# An antibody Fv against a bacterial DUF1508 protein

## The starting interface

The starting design was an antibody Fv, with a heavy chain (HC) and a light chain (LC), placed against a bacterial DUF1508 domain-containing protein. All structures and changes in binding described here were computed, and none was checked by experiment.

Target: MENPKFELYKSSANSQYYFRLKAVNGKITLSSEGYIAKQSCKDGIASVKQNAPDEQRFERRQNNGSYTFVLKARNGEIIGRSQSYTSPASRDTGIDSVKEDAPNATVDDLC

Starting design: VH: QVQLVQSGPEVKKPGTSMKISCKASGFTFSDRVIQWVRQARGQRLEWIGWINPKSGETNYAQKFQERVTITRDMSTSTAYMELSSLRSEDTAVYYCAASGPSGSALAYWGQGTLVTVSS VL: DIQMTQSPSSLSASVGDRVTITCRASQSIDQYLNWYQQKPGRAPKLLIYAADILQSGVPSRFSGSGSGTDFTLTISSLQPEDFATYYCQQGFDAPLTFGQGTKLEIK

Co-folded model of the target and the binder:
Amino acid sequence: MENPKFELYKSSANSQYYFRLKAVNGKITLSSEGYIAKQSCKDGIASVKQNAPDEQRFERRQNNGSYTFVLKARNGEIIGRSQSYTSPASRDTGIDSVKEDAPNATVDDLC
Amino acid sequence: QVQLVQSGPEVKKPGTSMKISCKASGFTFSDRVIQWVRQARGQRLEWIGWINPKSGETNYAQKFQERVTITRDMSTSTAYMELSSLRSEDTAVYYCAASGPSGSALAYWGQGTLVTVSS
Amino acid sequence: DIQMTQSPSSLSASVGDRVTITCRASQSIDQYLNWYQQKPGRAPKLLIYAADILQSGVPSRFSGSGSGTDFTLTISSLQPEDFATYYCQQGFDAPLTFGQGTKLEIK
Repeated sequence: MENPKFELYKSSANSQYYFRLKAVNGKITLSSEGYIAKQSCKDGIASVKQNAPDEQRFERRQNNGSYTFVLKARNGEIIGRSQSYTSPASRDTGIDSVKEDAPNATVDDLC
Repeated sequence: QVQLVQSGPEVKKPGTSMKISCKASGFTFSDRVIQWVRQARGQRLEWIGWINPKSGETNYAQKFQERVTITRDMSTSTAYMELSSLRSEDTAVYYCAASGPSGSALAYWGQGTLVTVSS
Repeated sequence: DIQMTQSPSSLSASVGDRVTITCRASQSIDQYLNWYQQKPGRAPKLLIYAADILQSGVPSRFSGSGSGTDFTLTISSLQPEDFATYYCQQGFDAPLTFGQGTKLEIK
């Protein structure tokens, strides 16, 4: 069983750097926007680790039966997005997973 | 206000090359990847490649890899796409586009450049 | 290469109708699905990115949903200016690929 981890990678689609948080079961629970500089992406990971314990940083969203959430930094910037869930309950479980996993997750640099 | 202005239409003979410019304004040029796509009449959009203006790195679709060169000039905030060994099937409207805040989305588009390849 | 298939290829609808267009990817692309509107003789215009985020300046009658392989674009109350062709595009992996388009005609 792998520990929860951030994967840092560079996209072939646009040359930008991304991170994603994986739970122990391998599911992606949070994905980043693209960063043109690798260090900015690393700073984004640090921001997620800092903000994820705070329930007030999560914003729940809903559109046509799709349930999502975003994680925001203190300044209101979105620093991560969830996958789409089919119910509010499974979305809330996803929030709990990010809160539990992110602060202590390791970083796997796939670049 | 973000703007991408492309060079004007071209008429070319088979076997020659063409080069389109894409001048950017209204954003920091080094902050956005410039993507190139084309569209033949009645066809879907087709990706050609991108350039990262900060590093100069490029990535090309395999179909174009031996014939396309994408470059940029940081002093003029201009990207260029050159396609060599032109064929009649290269007749299309060519677009440059700047990536938006979310990665691979093509948020801002040039007006398009019609390239016609005919004998 | 990730193939993108749109449905339907064309449709006609009346002003005020709710219109739904679907897009299917040949493999999971997570949320990296974008929607564009293109009018004749014009460049495409980004409507929706990351599956469900509305681009700035786009009317709220447009919305998107989905993740993985199945995605939808919805226009909640069709307006005359919505006559156009709509494309989905995956931004998950190179080469970037587009759907074949859905031509929307207003009755």

Numbering runs sequentially along each chain, not by an antibody scheme.

Both chains closed around the target's S12–N14 loop. HC W50 lay along target S12 to S15, HC Q35 and N59 hydrogen-bonded to the loop's backbone, and LC D93, A94 and L96 met S12 and A13. Nearby, HC E57 formed a salt bridge with target K10. Farther out, LC Y32 rested on target Y18, while LC D52 and I53 met R81.

Each variant was made from, and compared with, the best design so far, called the template.

## CDR-H3 and CDR-L1

We begin with HC P101K + LC D30F. The proline had only grazed target E33, and the aspartate target I28. This variant ranked far better and became the template. The lysine just brushed target G34, while the phenylalanine packed against I28. An aromatic ring plausibly suited that hydrophobic neighbor better than a carboxylate did, although the two mutations shared the credit.

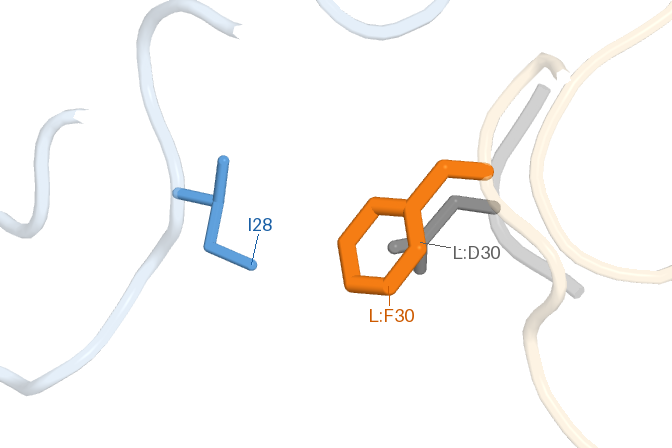
LC D30F beside target I28, with the old side chain in gray, the new one in orange and target residues in blue. Here and below, any dashes link polar atoms that lie close in one sampled model; the discussion ignores those that don't recur across predictions.

HC S104Y enlarged a serine that had lightly touched target N14 and Y18. The predicted effect was strongly negative. The tyrosine packed on target Y18, and LC F30 and Y32 picked up contacts, but Y32 lost its hydrogen bond to the backbone of target S32. The ring may have displaced its neighbors at a cost the added contacts could not repay.

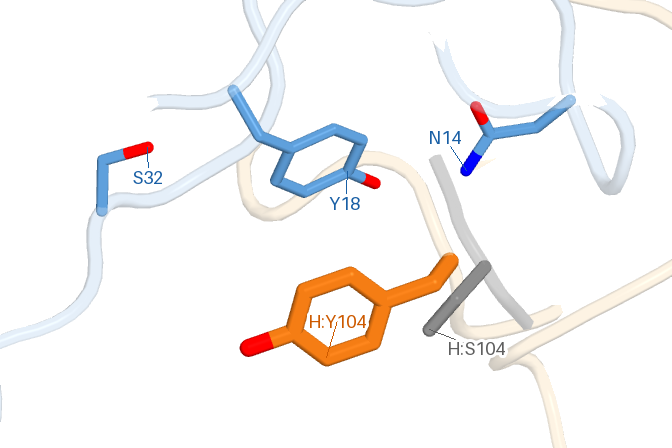
HC S104Y with target N14, Y18 and S32.

## Around the target's S12–N14 loop

In CDR-L3, LC G91T added a side chain where glycine had skimmed target A13 and N14. By the model, this variant was much less likely to bind. It could not be placed reliably on the target. Perhaps space was tight, or the CDR needed a backbone shape that glycine adopts easily.

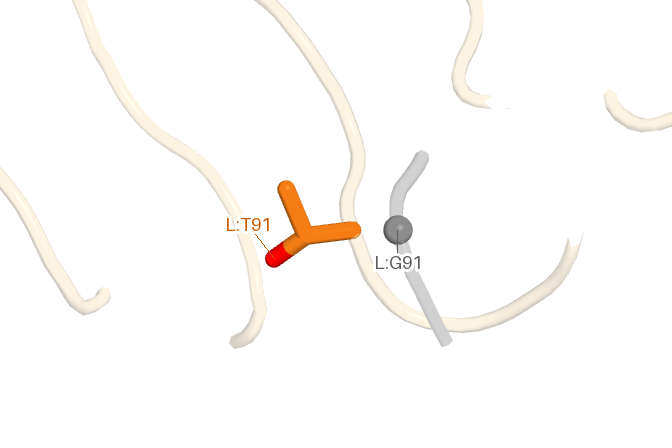
LC G91T, with no target residue near enough to be drawn.

HC Q35V replaced the glutamine that hydrogen-bonded to the backbone of target A13. It ranked far worse, and no dependable complex emerged. Valine is shorter and has no polar group, so the likely cost was that bond.

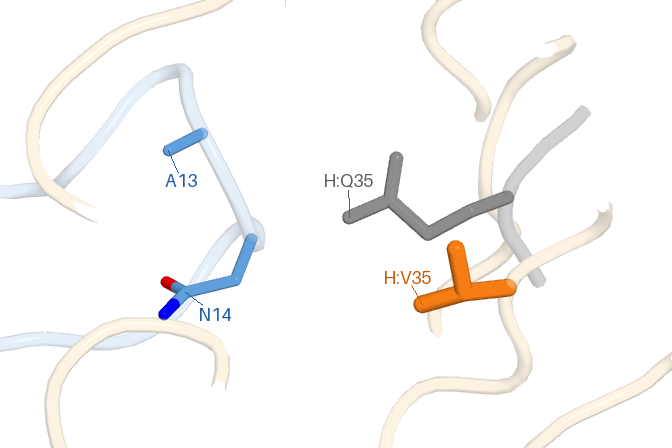
HC Q35V with target A13 and N14.

Next came LC A94H. The alanine had packed on target S12 and hydrogen-bonded to it through its own backbone. The predicted effect was large and negative, and the binding geometry became uncertain. A ring probably could not fit where a methyl group had nestled.

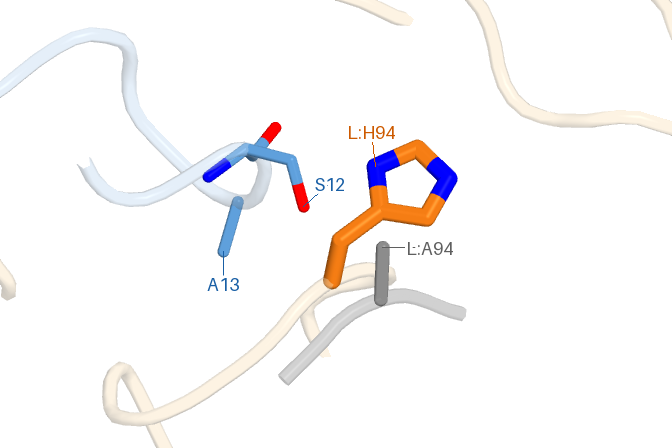
LC A94H with target S12 and A13.

LC A94M put a flexible, nonpolar chain at the same contact with target S12. This too ranked far below the template, with no reliable placement. That both histidine and methionine fared badly suggested a limit on size more than on polarity.

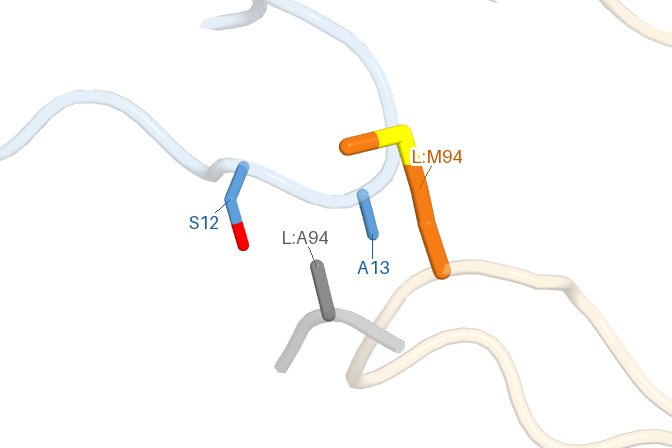
LC A94M with target S12 and A13.

## CDR-H3 and the light-chain loops

HC K101G removed the lysine that brushed target G34. The variant was less likely to bind, by the model. Glycine kept no lasting contact, but so faint a lost touch hardly explained the result. Glycine may have loosened CDR-H3, or the positive charge may have helped near target E33.

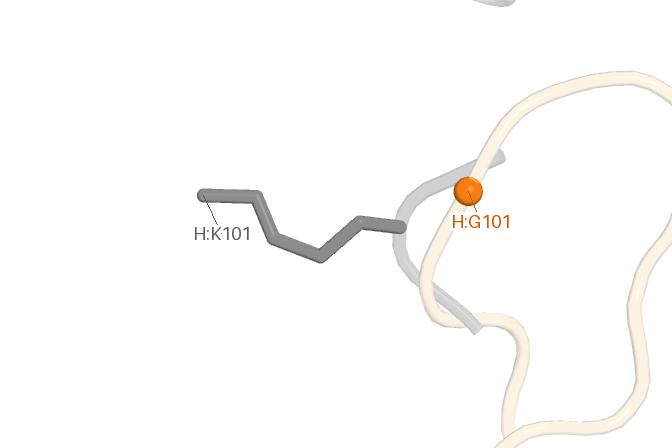
HC K101G, with no target residue near enough to be drawn.

LC F30D + A50R restored the aspartate in place of the ring on target I28, and changed an alanine that had grazed target E33 and R81. The pair ranked worse. The arginine hydrogen-bonded to the backbone of target S32 and HC S102 gained packing on E33, but the aspartate held no steady contact. LC Y32 lost its hold on target Y18 and S32, and LC S67 its bond to the S84 backbone. Arginine may have crowded out the tyrosine, though its effect could not be separated from the loss of phenylalanine.

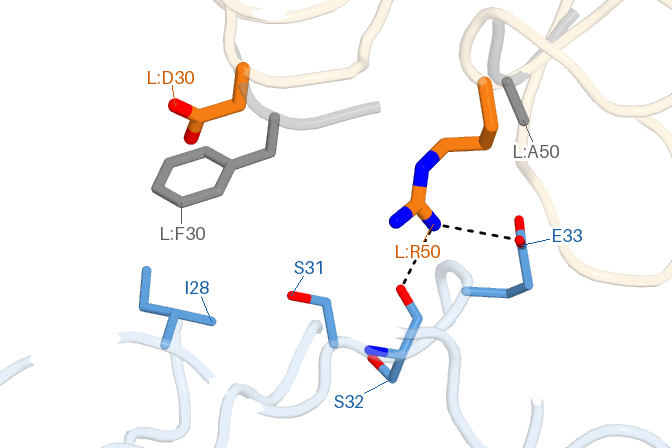
LC F30D + A50R with target I28, S31, S32 and E33.

LC G91N tried a polar amide at the glycine next to target A13 and N14. Here the predicted effect was strongly negative. The asparagine only skimmed target A13, N14 and Y18. LC Y49 and A50 gained packing on target E33 and R81, respectively, but LC A94 lost its backbone bond to S12. The added side chain seemed to have nudged CDR-L3 out of position.

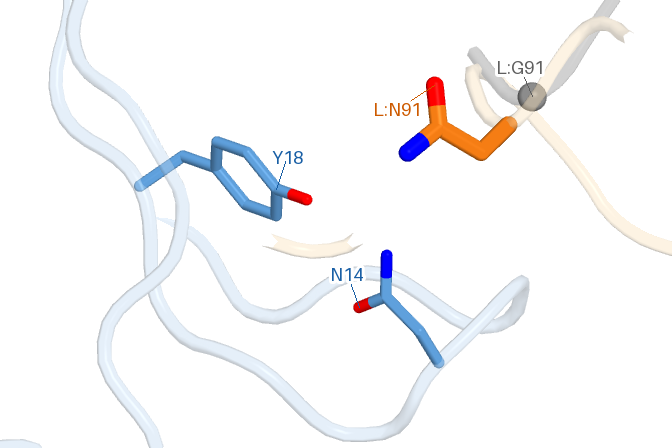
LC G91N with target N14 and Y18.

LC Y32K + I53R introduced positive charge at both sites. The tyrosine had packed on target Y18 and bonded to the S32 backbone, and the isoleucine had leaned on R81. By the model, binding became far less likely, and the Fv had no convincing placement. Losing the aromatic contact could have been responsible, as could putting arginine against arginine.

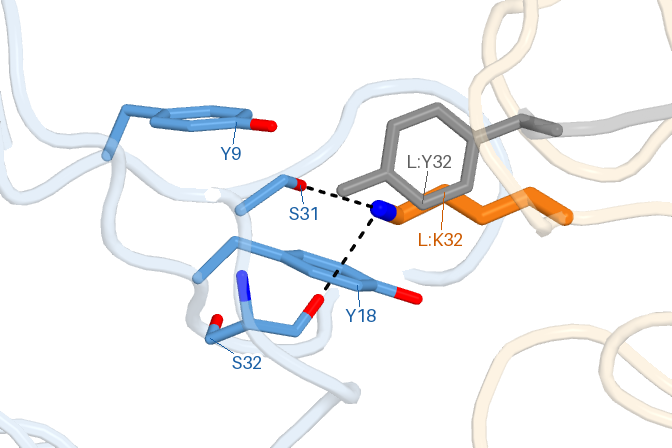
LC Y32K with target Y9, Y18, S31 and S32.

In HC G103T + S104N, the glycine had made a backbone hydrogen bond to target N14, and the serine had lightly touched N14 and Y18. The variant ranked much worse and gave no trustworthy complex. Together with HC S104Y, it suggested that this stretch had little room, although G103T was never tested alone.

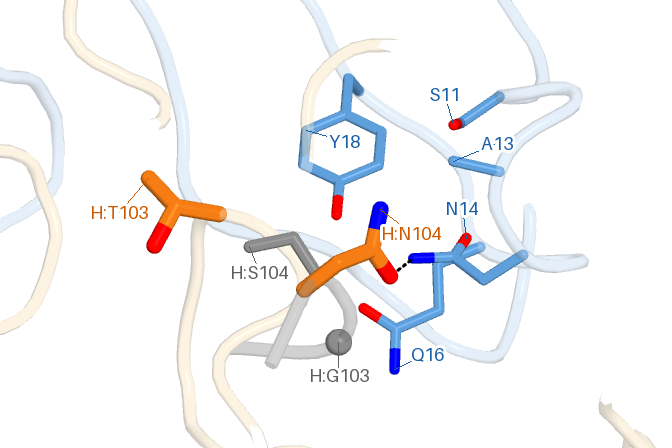
HC G103T + S104N with target S11, A13, N14, Q16 and Y18.

LC F30W enlarged the ring that packed on target I28. The predicted effect was negative. Tryptophan still packed on I28, so the contacts did not explain the drop; its broader ring may simply have fitted less well.

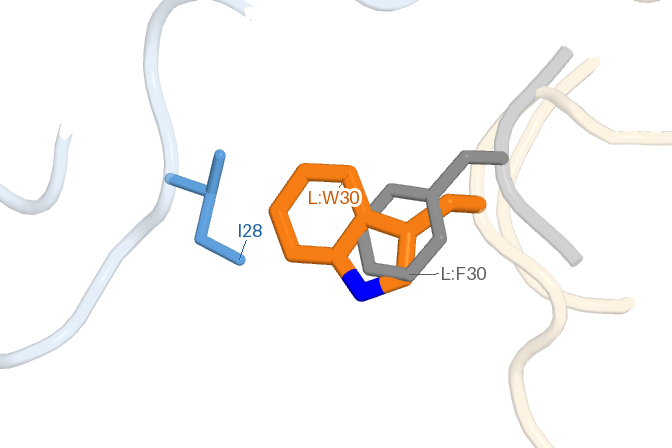
LC F30W with target I28.

## The target's S12–Y18 stretch and I36

HC D31Y + LC A94Y placed tyrosines at an aspartate that had grazed target I36 and at the alanine against target S12. It ranked far worse, with its position on the target unresolved. Given the earlier results at LC A94, that mutation was the likelier cause, leaving HC D31Y an open question.

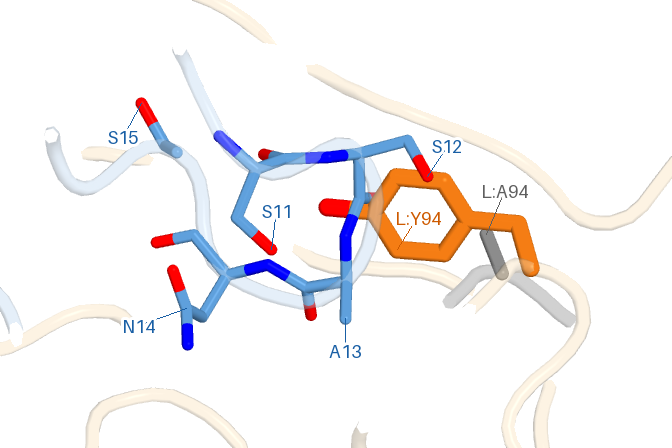
LC A94Y, with the variant laid onto the template's pose, beside target S11, S12, A13, N14 and S15.

LC G91I brought a branched, nonpolar side chain to the glycine near target A13 and N14. The model made it much less likely to bind and could not settle on a complex. Threonine, asparagine and isoleucine had now all fared badly, pointing to a need for glycine's small size or backbone freedom.

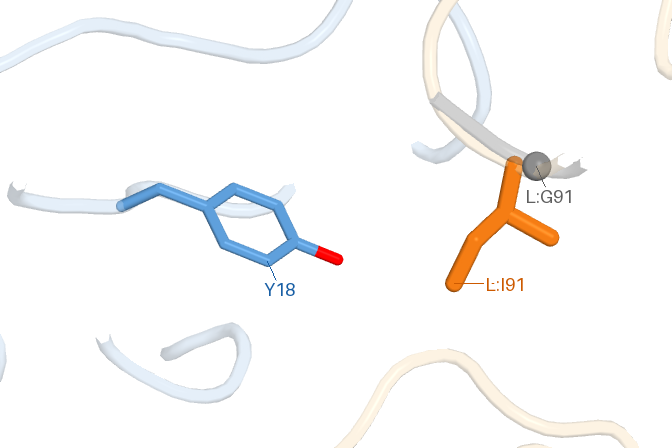
LC G91I with target Y18.

HC S99I changed a CDR-H3 serine that had made only glancing contact with target Q16. It ranked better and was carried forward in the template. The isoleucine packed against Q16, probably filling space the serine had left empty. Even a polar residue such as glutamine offers methylene groups to pack against.

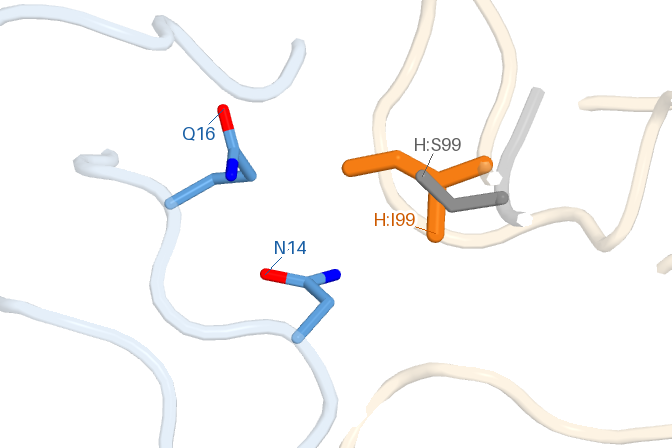
HC S99I with target N14 and Q16.

## CDR-L1, CDR-L3 and CDR-H2

LC Q31I replaced a glutamine that hydrogen-bonded to target S31 and the S32 backbone, and packed on R81. By the model, this variant was more likely to bind, and it became the template. The hydrogen bonds disappeared, but isoleucine kept the packing on R81, and LC F30 gained contact with target S31. Those bonds may have been worth little more than bonds to water, whereas the neighboring nonpolar side chains could pack together against the target.

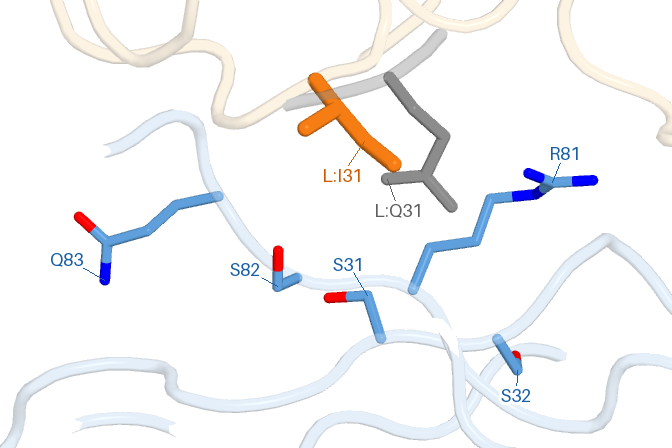
LC Q31I with target S31, S32, R81, S82 and Q83.

LC Y32L + A94F altered the tyrosine that met target Y18 and S32, along with the alanine on target S12. The predicted effect was heavily negative, and no reliable arrangement was found. Leucine lacked the tyrosine's ring and hydroxyl, but bulk at LC A94 could have been enough by itself.

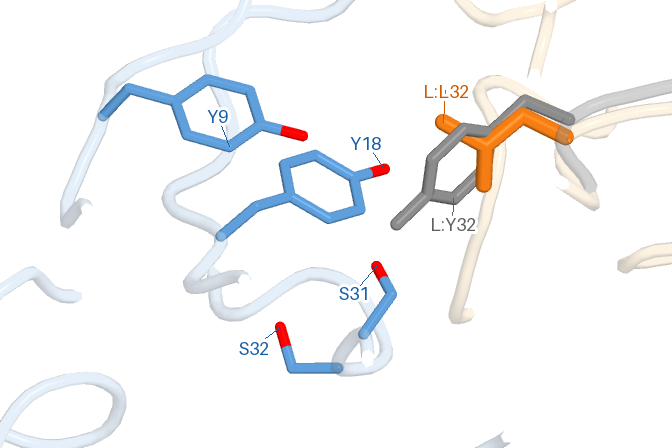
LC Y32L with target Y9, Y18, S31 and S32.

HC W50E exchanged the tryptophan that covered target S12 to S15 and hydrogen-bonded to the S12 and A13 backbone. The variant ranked far worse and could not be placed with confidence. Glutamate offered neither the broad ring nor its hydrogen-bond donor, and probably put a charge in a poorly hydrated spot.

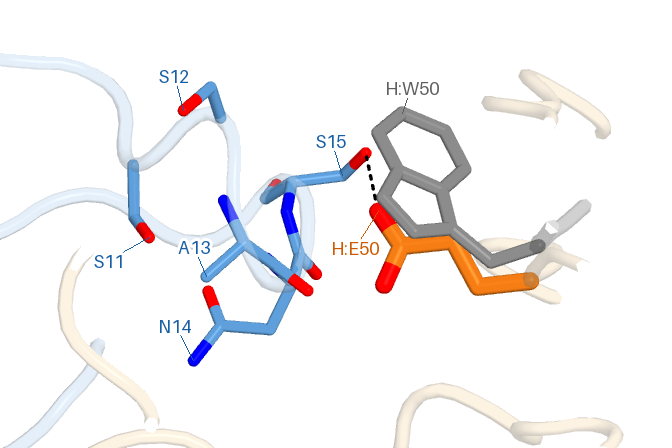
HC W50E with target S11, S12, A13, N14 and S15.

## The interface as a whole

The best design carried HC S99I + P101K and LC D30F + Q31I. It ranked far better than the start, and its interface was predicted with confidence.

Final design: VH: QVQLVQSGPEVKKPGTSMKISCKASGFTFSDRVIQWVRQARGQRLEWIGWINPKSGETNYAQKFQERVTITRDMSTSTAYMELSSLRSEDTAVYYCAAIGKSGSALAYWGQGTLVTVSS VL: DIQMTQSPSSLSASVGDRVTITCRASQSIFIYLNWYQQKPGRAPKLLIYAADILQSGVPSRFSGSGSGTDFTLTISSLQPEDFATYYCQQGFDAPLTFGQGTKLEIK

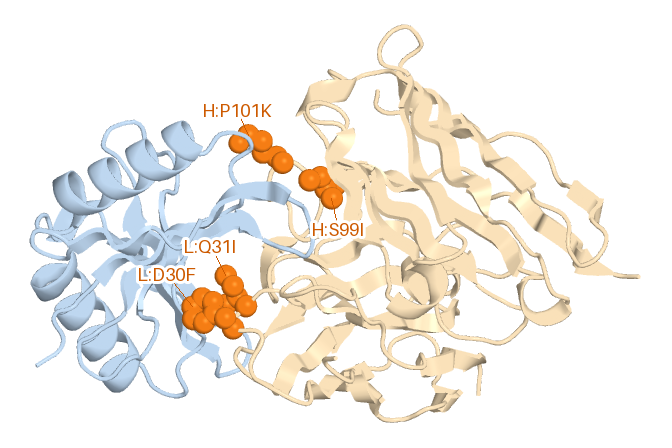
The whole final complex, with the target in pale blue, the binder in pale orange and the side chains that differ from the start as orange spheres.

The predictions favored a close grip on the target's S12–N14 loop, with tryptophan at HC 50 and glutamine at HC 35 bonding to its backbone. Around these they favored small residues: glycine at LC 91, alanine at LC 94 and serine at HC 104, probably with glycine at HC 103. Tyrosine at LC 32 also looked worth keeping against target Y18, though it was changed only in pairs. The salt bridge from HC E57 to target K10 was present in the final design but was never tested.

Beside that grip, the predictions favored moderate nonpolar packing: isoleucine at HC 99 against target N14 and Q16, isoleucine at LC 31 against R81, and phenylalanine over tryptophan at LC 30 against I28, S31, S82 and Q83. At HC 101 they preferred lysine to glycine. What they disfavored most was adding bulk next to the target loop or removing the side chains that bonded to its backbone.